Minibinder variants against an S4 domain protein

The target was the RNA-binding S4 domain-containing protein from Sphingomonadales.

Target sequence: MTSQPVAPAVASLRIDRLLWMLRLAASRGAAQDIVATGHVRRNGQRVTRMAQPVCAGDVLTVPVGRSIRVIALDSLPARRGPAAEAQSHYRDLANHTQEKPIA

Starting binder: QTELESEVELDEQALASYANIFKNAPPKFKRLGKKIVKGIQKDMRLFFKHKKDLKLAKKYVRLIDKKFKKIVKLYEKLKQ

The two are predicted to dock like this:
């Protein structure tokens, strides 16, 4: 019955909670609305469930306001903290002035 | 203004992000990323051309979805 998890041994967080904690949604309800639109992708796959697990290393496509953000999730937040703390957990892959160099 | 049209319009924004990611990548990744981007762009053109036919429109959305999975897999290899 009980076995050591393979995928869940890697920490995960529900996508609706993650969006709220990362300040990509202003409230938990807004995060759920974002997921319900069908415009969120995880690793290229469309997300339809609020409880979709998300792990560090995932690439998320998220509508924010009138535009869409593509982020690489470097770590999972433990709480909804200040904006700088939230931003430390991910890199925006699209349209910022700074890109991480590839070796 | 259907739900599918809104999805594809947002996908166009996401696609630009991926094109930018591979622009400065090593030549192999740049070439492979460009090929996938062009494939998605073709599917988007076909979506808009056939958007009045719901079955075809949904088919092209599914093809776009599949290729977004490919481009993320390529990005993951680039990160390694």
């Amino acid at each position: 019955m009980t076995s050591q998890p393979v995928a869940p041994a890697v920490a995960s967080l529900r996508i609706d909670r993650l969006l709220w904690m990362l300040r990509l949604a202003a409230s938990r309800g807004a995060a759920q609305d974002i997921v319900a639109t069908g415009h969120v992708r995880r690793n290229g796959q469309r997300v339809t469930r609020m409880a979709q697990p998300v792990c560090a290393g995932d690439v998320l496509t998220v509508p924010v306001g009138r535009s869409i953000r593509v982020i690489a999730l470097d770590s999972l937040p433990a709480r909804r903290g200040p904006a700088a703390e939230a931003q430390s957990h991910y890199r925006d892959l699209a349209n910022h002035t700074q890109e991480k160099p590839i070796a | 203004q259907t739900e599918l049209e809104s999805e594809v319009e947002l996908d166009e924004q996401a696609l630009a992000s991926y094109a930018n990611i591979f622009k400065n990548a090593p030549p192999k990744f740049k070439r492979l990323g460009k090929k996938i981007v062009k494939g998605i762009q073709k599917d988007m053109r076909l979506f808009f051309k056939h958007k009045k036919d719901l079955k075809l429109a949904k088919k092209y959305v599914r093809l776009i979805d599949k290729k977004f999975k490919k481009i993320v897999k390529l990005y993951e290899k680039l990160k390694q």

All structures and binding outcomes here were predicted by computation, and none was measured.

The first variant applied N20R/K69L/V72N to the starting binder, the initial template. Binder Asn20 on helix 1 grazed target Ala94, while on helix 3 Lys69 lay against target Gly44 and Gln45, and Val72 against target Asn43 and Val59. Introducing these edits was predicted to lower binding, and the template was kept. No reliable pose emerged, though a polar amide may have been a poor neighbour for target Val59.

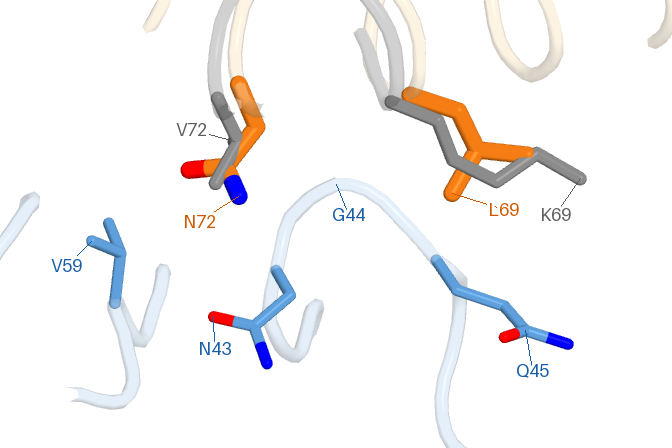
K69L and V72N beside target Asn43, Gly44, Gln45 and Val59, with old side chains gray, new ones orange and target residues blue. The close-ups each come from a single predicted structure, whose polar contacts are dashed; the text follows the consensus of the predictions, so the two can differ.

L10M/Y18W/F68V changed Leu10, which touched target His39 and Ile68; Tyr18, which touched target Val70; and Phe68, which touched target Arg41 and Gly44. Computationally, this variant bound comparably to the template and was not adopted. The replacements kept those partners, and Trp18 also reached target Val59. Target His39 gained a hydrogen bond from binder Ser6 and lost its packing with binder Glu7. These sites apparently accepted other hydrophobic shapes.

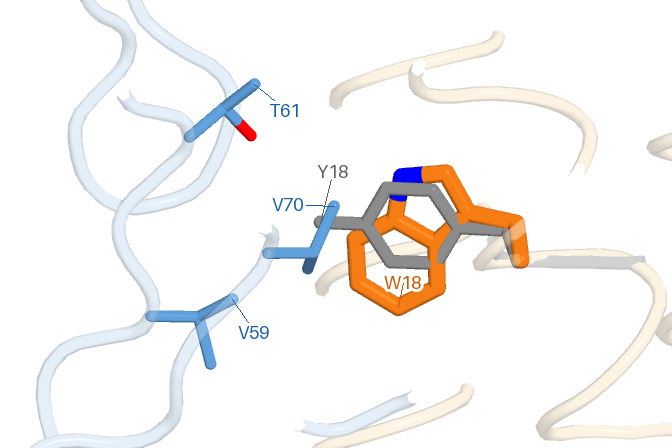
Y18W beside target Val59, Thr61 and Val70.

D11Y/I21V replaced Asp11, which formed a salt bridge with target Arg41, and Ile21, which rested on target Leu93. Following these edits, the binder was expected to bind far less tightly. It could not be placed with confidence. Trading a carboxylate for a bulky ring beside arginine was a plausible cause, although the shorter Val21 may have contributed.

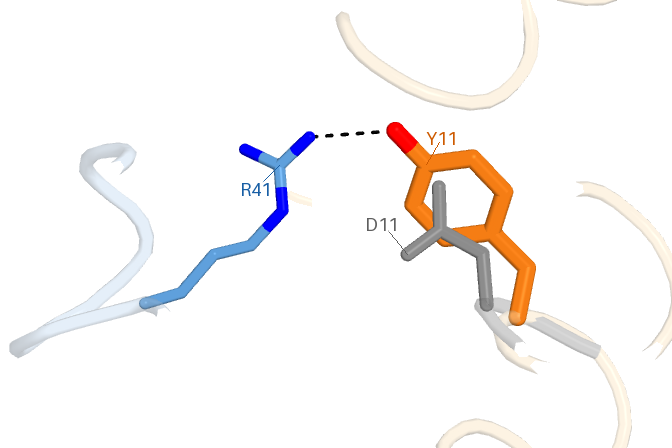
D11Y beside target Arg41.

In V61E/K69W/L78V, the original Val61 brushed target Arg46, Lys69 lay on target Gly44 and Gln45, and Leu78 had no lasting contact. When these edits were made, predicted binding went down sharply. The pose was uncertain, so crowding by the large tryptophan was only one possible explanation.

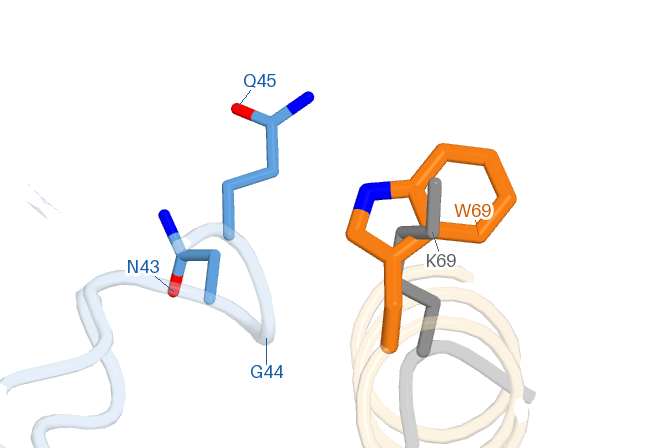
K69W beside target Asn43, Gly44 and Gln45.

I64Q/F68S/V72N made helix 3 more polar. Ile64 had skimmed target Arg41, Phe68 had covered target Arg41 and Gly44, and Val72 had met target Asn43 and Val59. With these edits, the modelled binder gripped the target far worse. No dependable complex resulted, perhaps because the helix had lost much of the nonpolar surface it could bury.

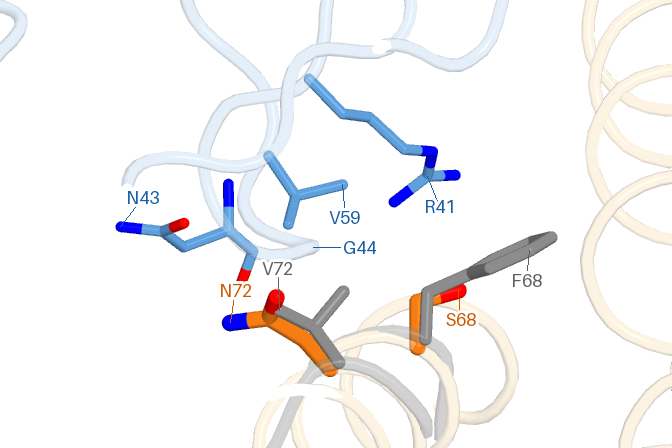
V72N and F68S, laid onto the template's pose, beside target Arg41, Asn43, Gly44 and Val59.

E3K/L10A altered Glu3, which had no regular partner, and Leu10, which sat on target His39 and Ile68. Introducing the pair raised predicted binding greatly, and this variant became the template. Lys3 lightly touched target Ala36, Thr37 and Gly38, and Ala10 kept the leucine's partners. Binder Ser6 gained hydrogen bonds to target His39, including a backbone bond, while binder Glu7 left that histidine and binder Ala14 settled on target Ile68. The small alanine may have let helix 1 sit closer, but its effect was not separated from the charge reversal.

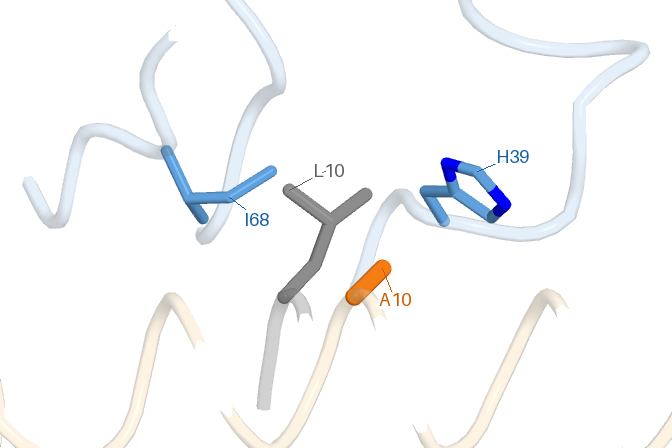
L10A beside target His39 and Ile68.

E7M replaced a glutamate that lay against target Arg46 and formed a salt bridge with it. Computationally, the binder carrying E7M bound comparably to the template, which was retained. Met7 contacted target Gly38, His39 and Arg46, and binder Ala14 came off target Ile68. The added packing may have offset the lost charge pair.

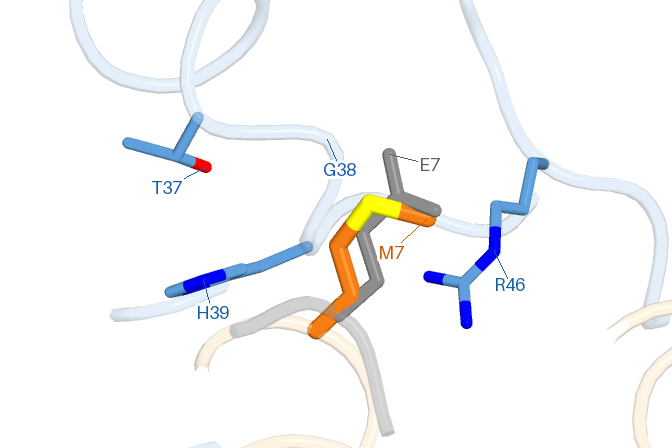
E7M beside target Thr37, Gly38, His39 and Arg46.

S6Q/D11E lengthened Ser6, hydrogen-bonded to target His39, and Asp11, now paired with target Arg41 and Arg46. Following these edits, the binder was predicted to bind much less tightly. Glu11 kept the salt bridges, whereas Gln6 found no stable contact. This suggested that the lost histidine bonds mattered, though a cost from the longer acid could not be excluded.

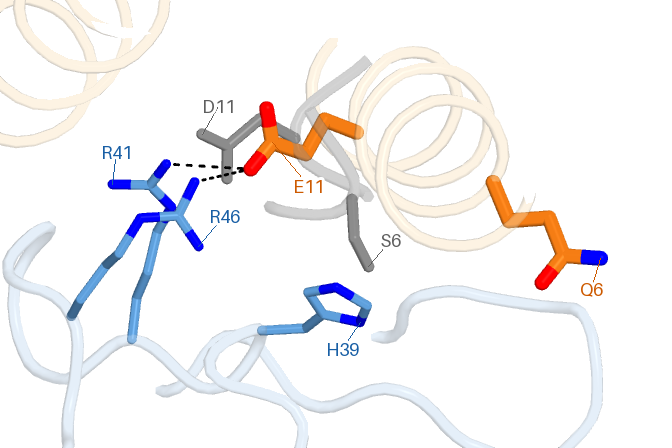
D11E and S6Q beside target His39, Arg41 and Arg46.

F68E/Y75L exchanged the rings of Phe68, on target Arg41 and Gly44, and Tyr75, on target Val59 and Leu93. When both edits were made, computed binding fell steeply. There was no trustworthy pose to inspect. Broad aromatic surfaces may have supplied packing that an acid and a smaller leucine could not.

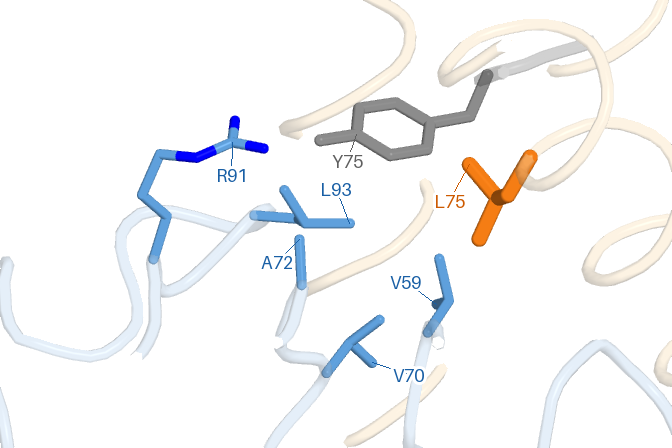
Y75L beside target Val59, Val70, Ala72, Arg91 and Leu93.

S17T added a methyl group to Ser17, which touched target Val70 and Ala94. With S17T, the binder was predicted to grip the target better, and it became the template. Thr17 kept those neighbours and reached target Leu93, probably filling this hydrophobic patch more fully. Binder Gln13 gained a hydrogen bond to the backbone of target Ile68, although binder Ala14 lost its packing there and binder Tyr18 lost a hydrogen bond to target Thr61.

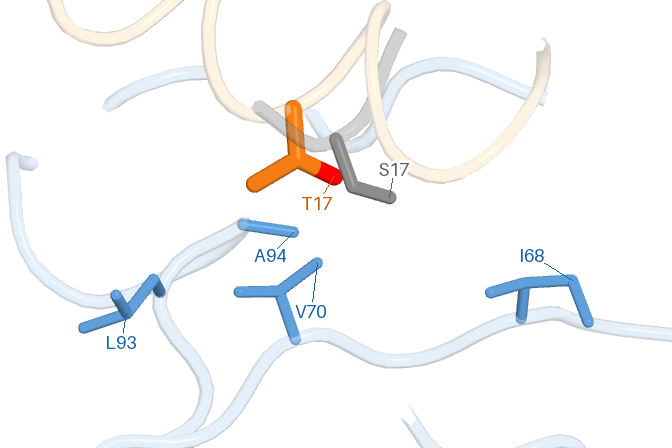
S17T beside target Ile68, Val70, Leu93 and Ala94.

E7M/K69V/E76F swapped charged residues for hydrophobic ones. Glu7 had touched target Gly38 and paired with target Arg46, Lys69 had lain on target Gly44 and Gln45, and Glu76 had grazed target Asn43 and Gly57. Introducing these edits raised predicted binding, and all were carried into the template. Met7 and Val69 kept the earlier packing, without the salt bridge, and Phe76 lay on target Asn43 and Val59. Binder Val72 shifted from target Val59 to Gly44, and binder Lys3 hydrogen-bonded to the backbone of target Ala36. Since E7M alone had been neutral, the helix 3 edits were the likelier source, but neither was tested separately.

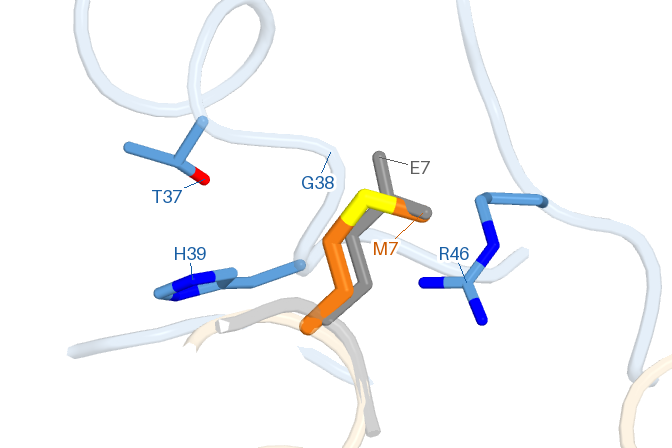
E7M beside target Thr37, Gly38, His39 and Arg46.

V72T put a hydroxyl in place of a methyl on Val72, which contacted target Asn43 and Gly44. Computationally, this variant bound about as well as the template and was not kept. Thr72 touched only target Asn43; its valine-like shape probably sufficed beside that polar residue.

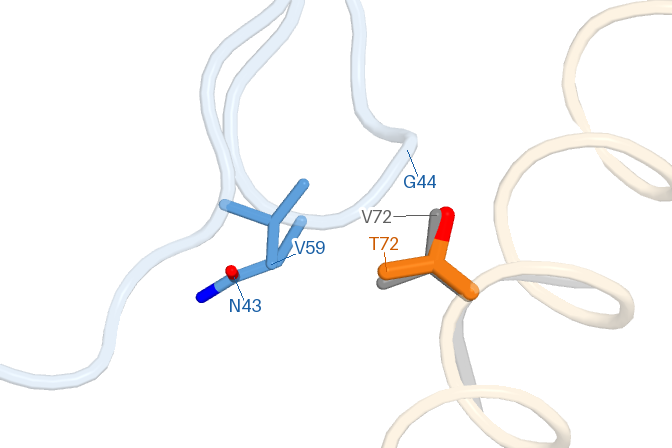
V72T beside target Asn43, Gly44 and Val59.

T17I/Y18F/K79M changed Thr17, on target Val70, Leu93 and Ala94; Tyr18, on target Val70; and Lys79, which had no consistent contact. Following these edits, the binder was expected to bind about as tightly as the template, which stayed in place. Ile17 and Phe18 held the same partners, while Met79 and binder Ile21 reached target His96. The hydroxyls seemed dispensable, and the contacts did not explain why extra packing brought no gain.

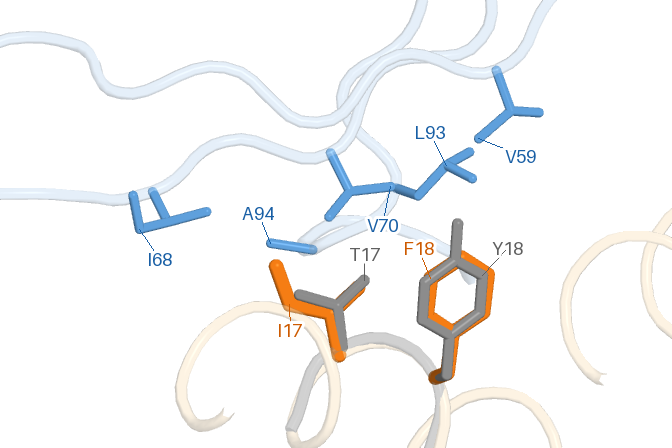
T17I and Y18F beside target Val59, Ile68, Val70, Leu93 and Ala94.

M7N/T17I replaced Met7, against target Gly38 and Arg46, and Thr17, against target Val70, Leu93 and Ala94. When these edits were made, predicted binding stayed put, as did the template. Both new residues preserved that packing. Asn7 added a hydrogen bond to target His39, but binder Ser6 lost its backbone bond there and binder Val72 left target Gly44, so gains and losses may have cancelled.

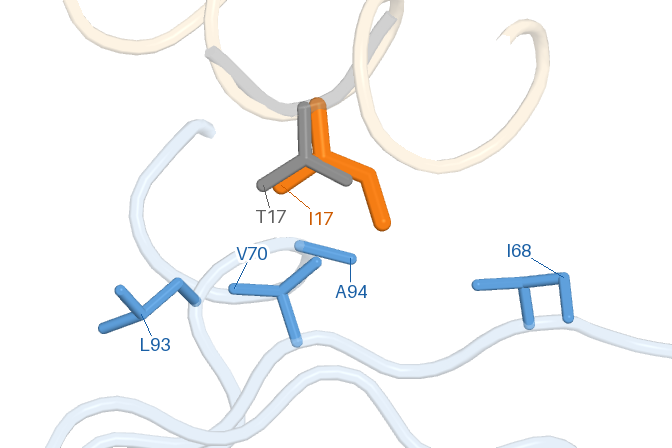
T17I beside target Ile68, Val70, Leu93 and Ala94.

D65A/F68I/F76Y edited Asp65, salt-bridged to target Arg41 and Arg46; Phe68, on target Arg41 and Gly44; and Phe76, on target Asn43 and Val59. With these edits, the modelled binder gripped the target far worse. Its placement was unreliable. The missing acid was a reasonable suspect, since an earlier variant had tolerated valine at position 68, but the edits were not isolated.

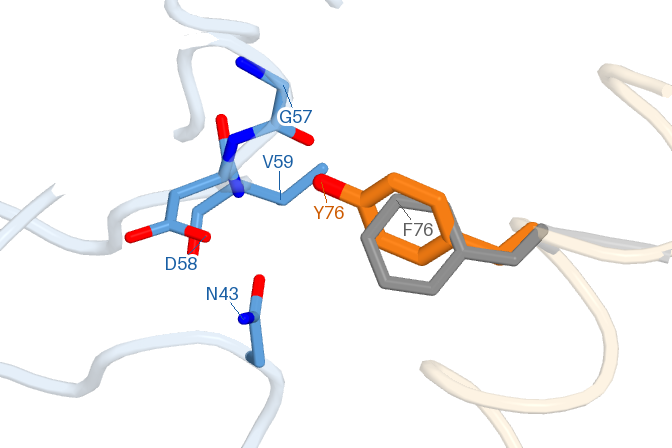
F76Y, laid onto the template's pose, beside target Asn43, Gly57, Asp58 and Val59.

D65L changed only Asp65, the helix 3 partner of target Arg41 and Arg46. Introducing it lowered predicted binding. Leu65 rested on target Gln45 and the salt bridges were gone; binder Met7 picked up target His39 and binder Val72 lost target Gly44. Nonpolar contact apparently could not replace charge pairing here.

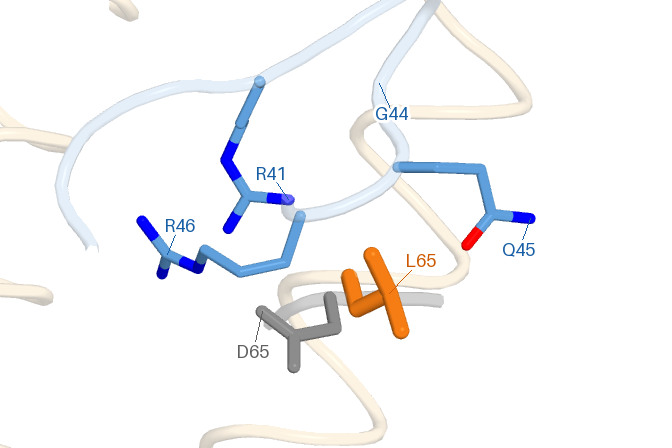
D65L beside target Arg41, Gly44, Gln45 and Arg46.

D11N/A14G/D65A neutralized the aspartates paired with target Arg41 and Arg46 and trimmed Ala14, which lightly touched target Thr61, Ile68 and Val70. Computationally, this variant bound very unfavorably compared with the template. No convincing pose was found. The arginines had probably been left without countercharge, and glycine may also have loosened helix 1.

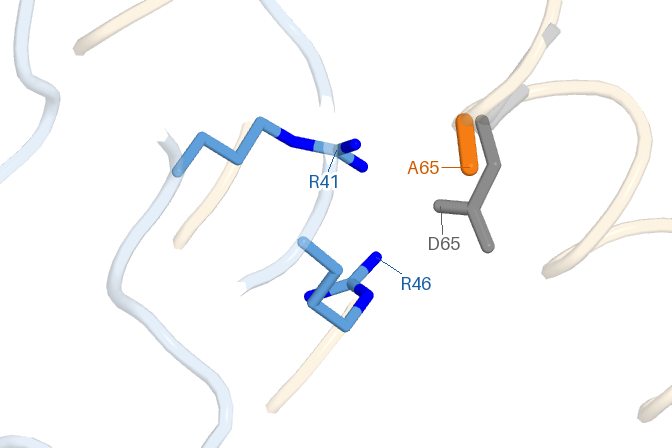
D65A, laid onto the template's pose, beside target Arg41 and Arg46.

D65E lengthened Asp65, which bridged target Arg41 and Arg46. Following this edit, the binder was predicted to bind about as tightly as the template and did not replace it. Glu65 paired only with target Arg41 and leaned on target Gln45, while binder Val72 moved from target Gly44 to Val59. Set against D65L, this suggested that charge mattered more than length.

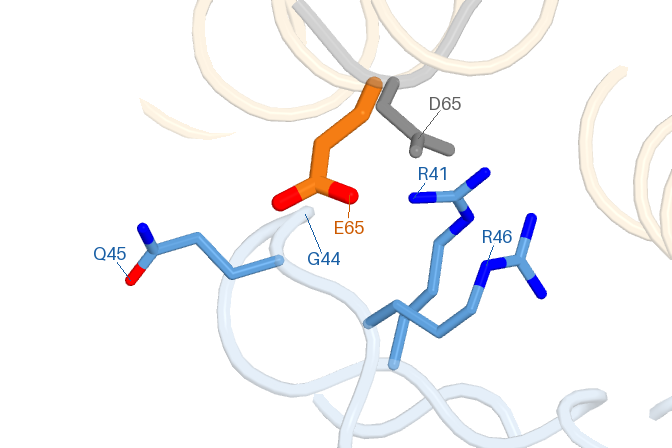
D65E beside target Arg41, Gly44, Gln45 and Arg46.

The best design overall carried E3K/E7M/L10A/S17T/K69V/E76F and was predicted to bind far better than the start.

Final binder: QTKLESMVEADEQALATYANIFKNAPPKFKRLGKKIVKGIQKDMRLFFKHKKDLKLAKKYVRLIDKKFVKIVKLYFKLKQ

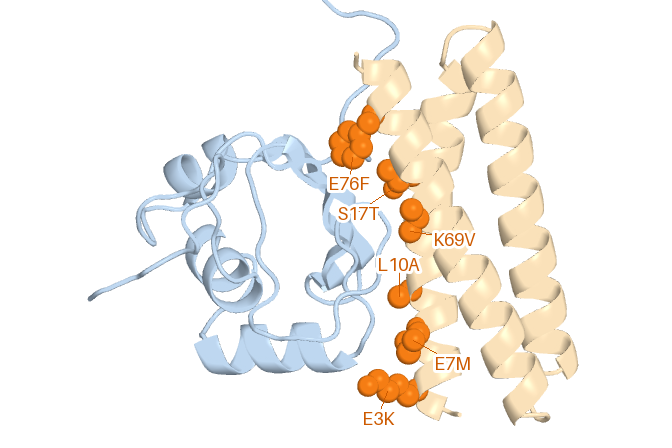
The final complex, with the target pale blue, the binder pale orange and side chains that differ from the start as orange spheres.

The predictions favored acids at binder positions 11 and 65, facing target Arg41 and Arg46, with either aspartate or glutamate serving at 65. On helix 1 they favored a hydrogen-bonding Ser6 and a small Ala10 by target His39, the alanine tested only together with Lys3. Binder Gln13 reached the backbone of target Ile68. Threonine, or apparently isoleucine, at 17 joined an aromatic at 18 and Ile21 in covering the patch around target Val70 and Leu93. Position 7 accepted glutamate, methionine or asparagine.

On helix 3 they favored a largely hydrophobic face of Phe68, Val69, valine or threonine at 72, Tyr75 and Phe76, spread over target Arg41, Asn43 to Gln45, Val59 and Leu93. They argued most directly against replacing the acid at 65 with a nonpolar residue. On the evidence of combined edits, they also argued against removing the acid at 11, lengthening Ser6, putting tryptophan at 69 or asparagine at 72, and making position 68 polar.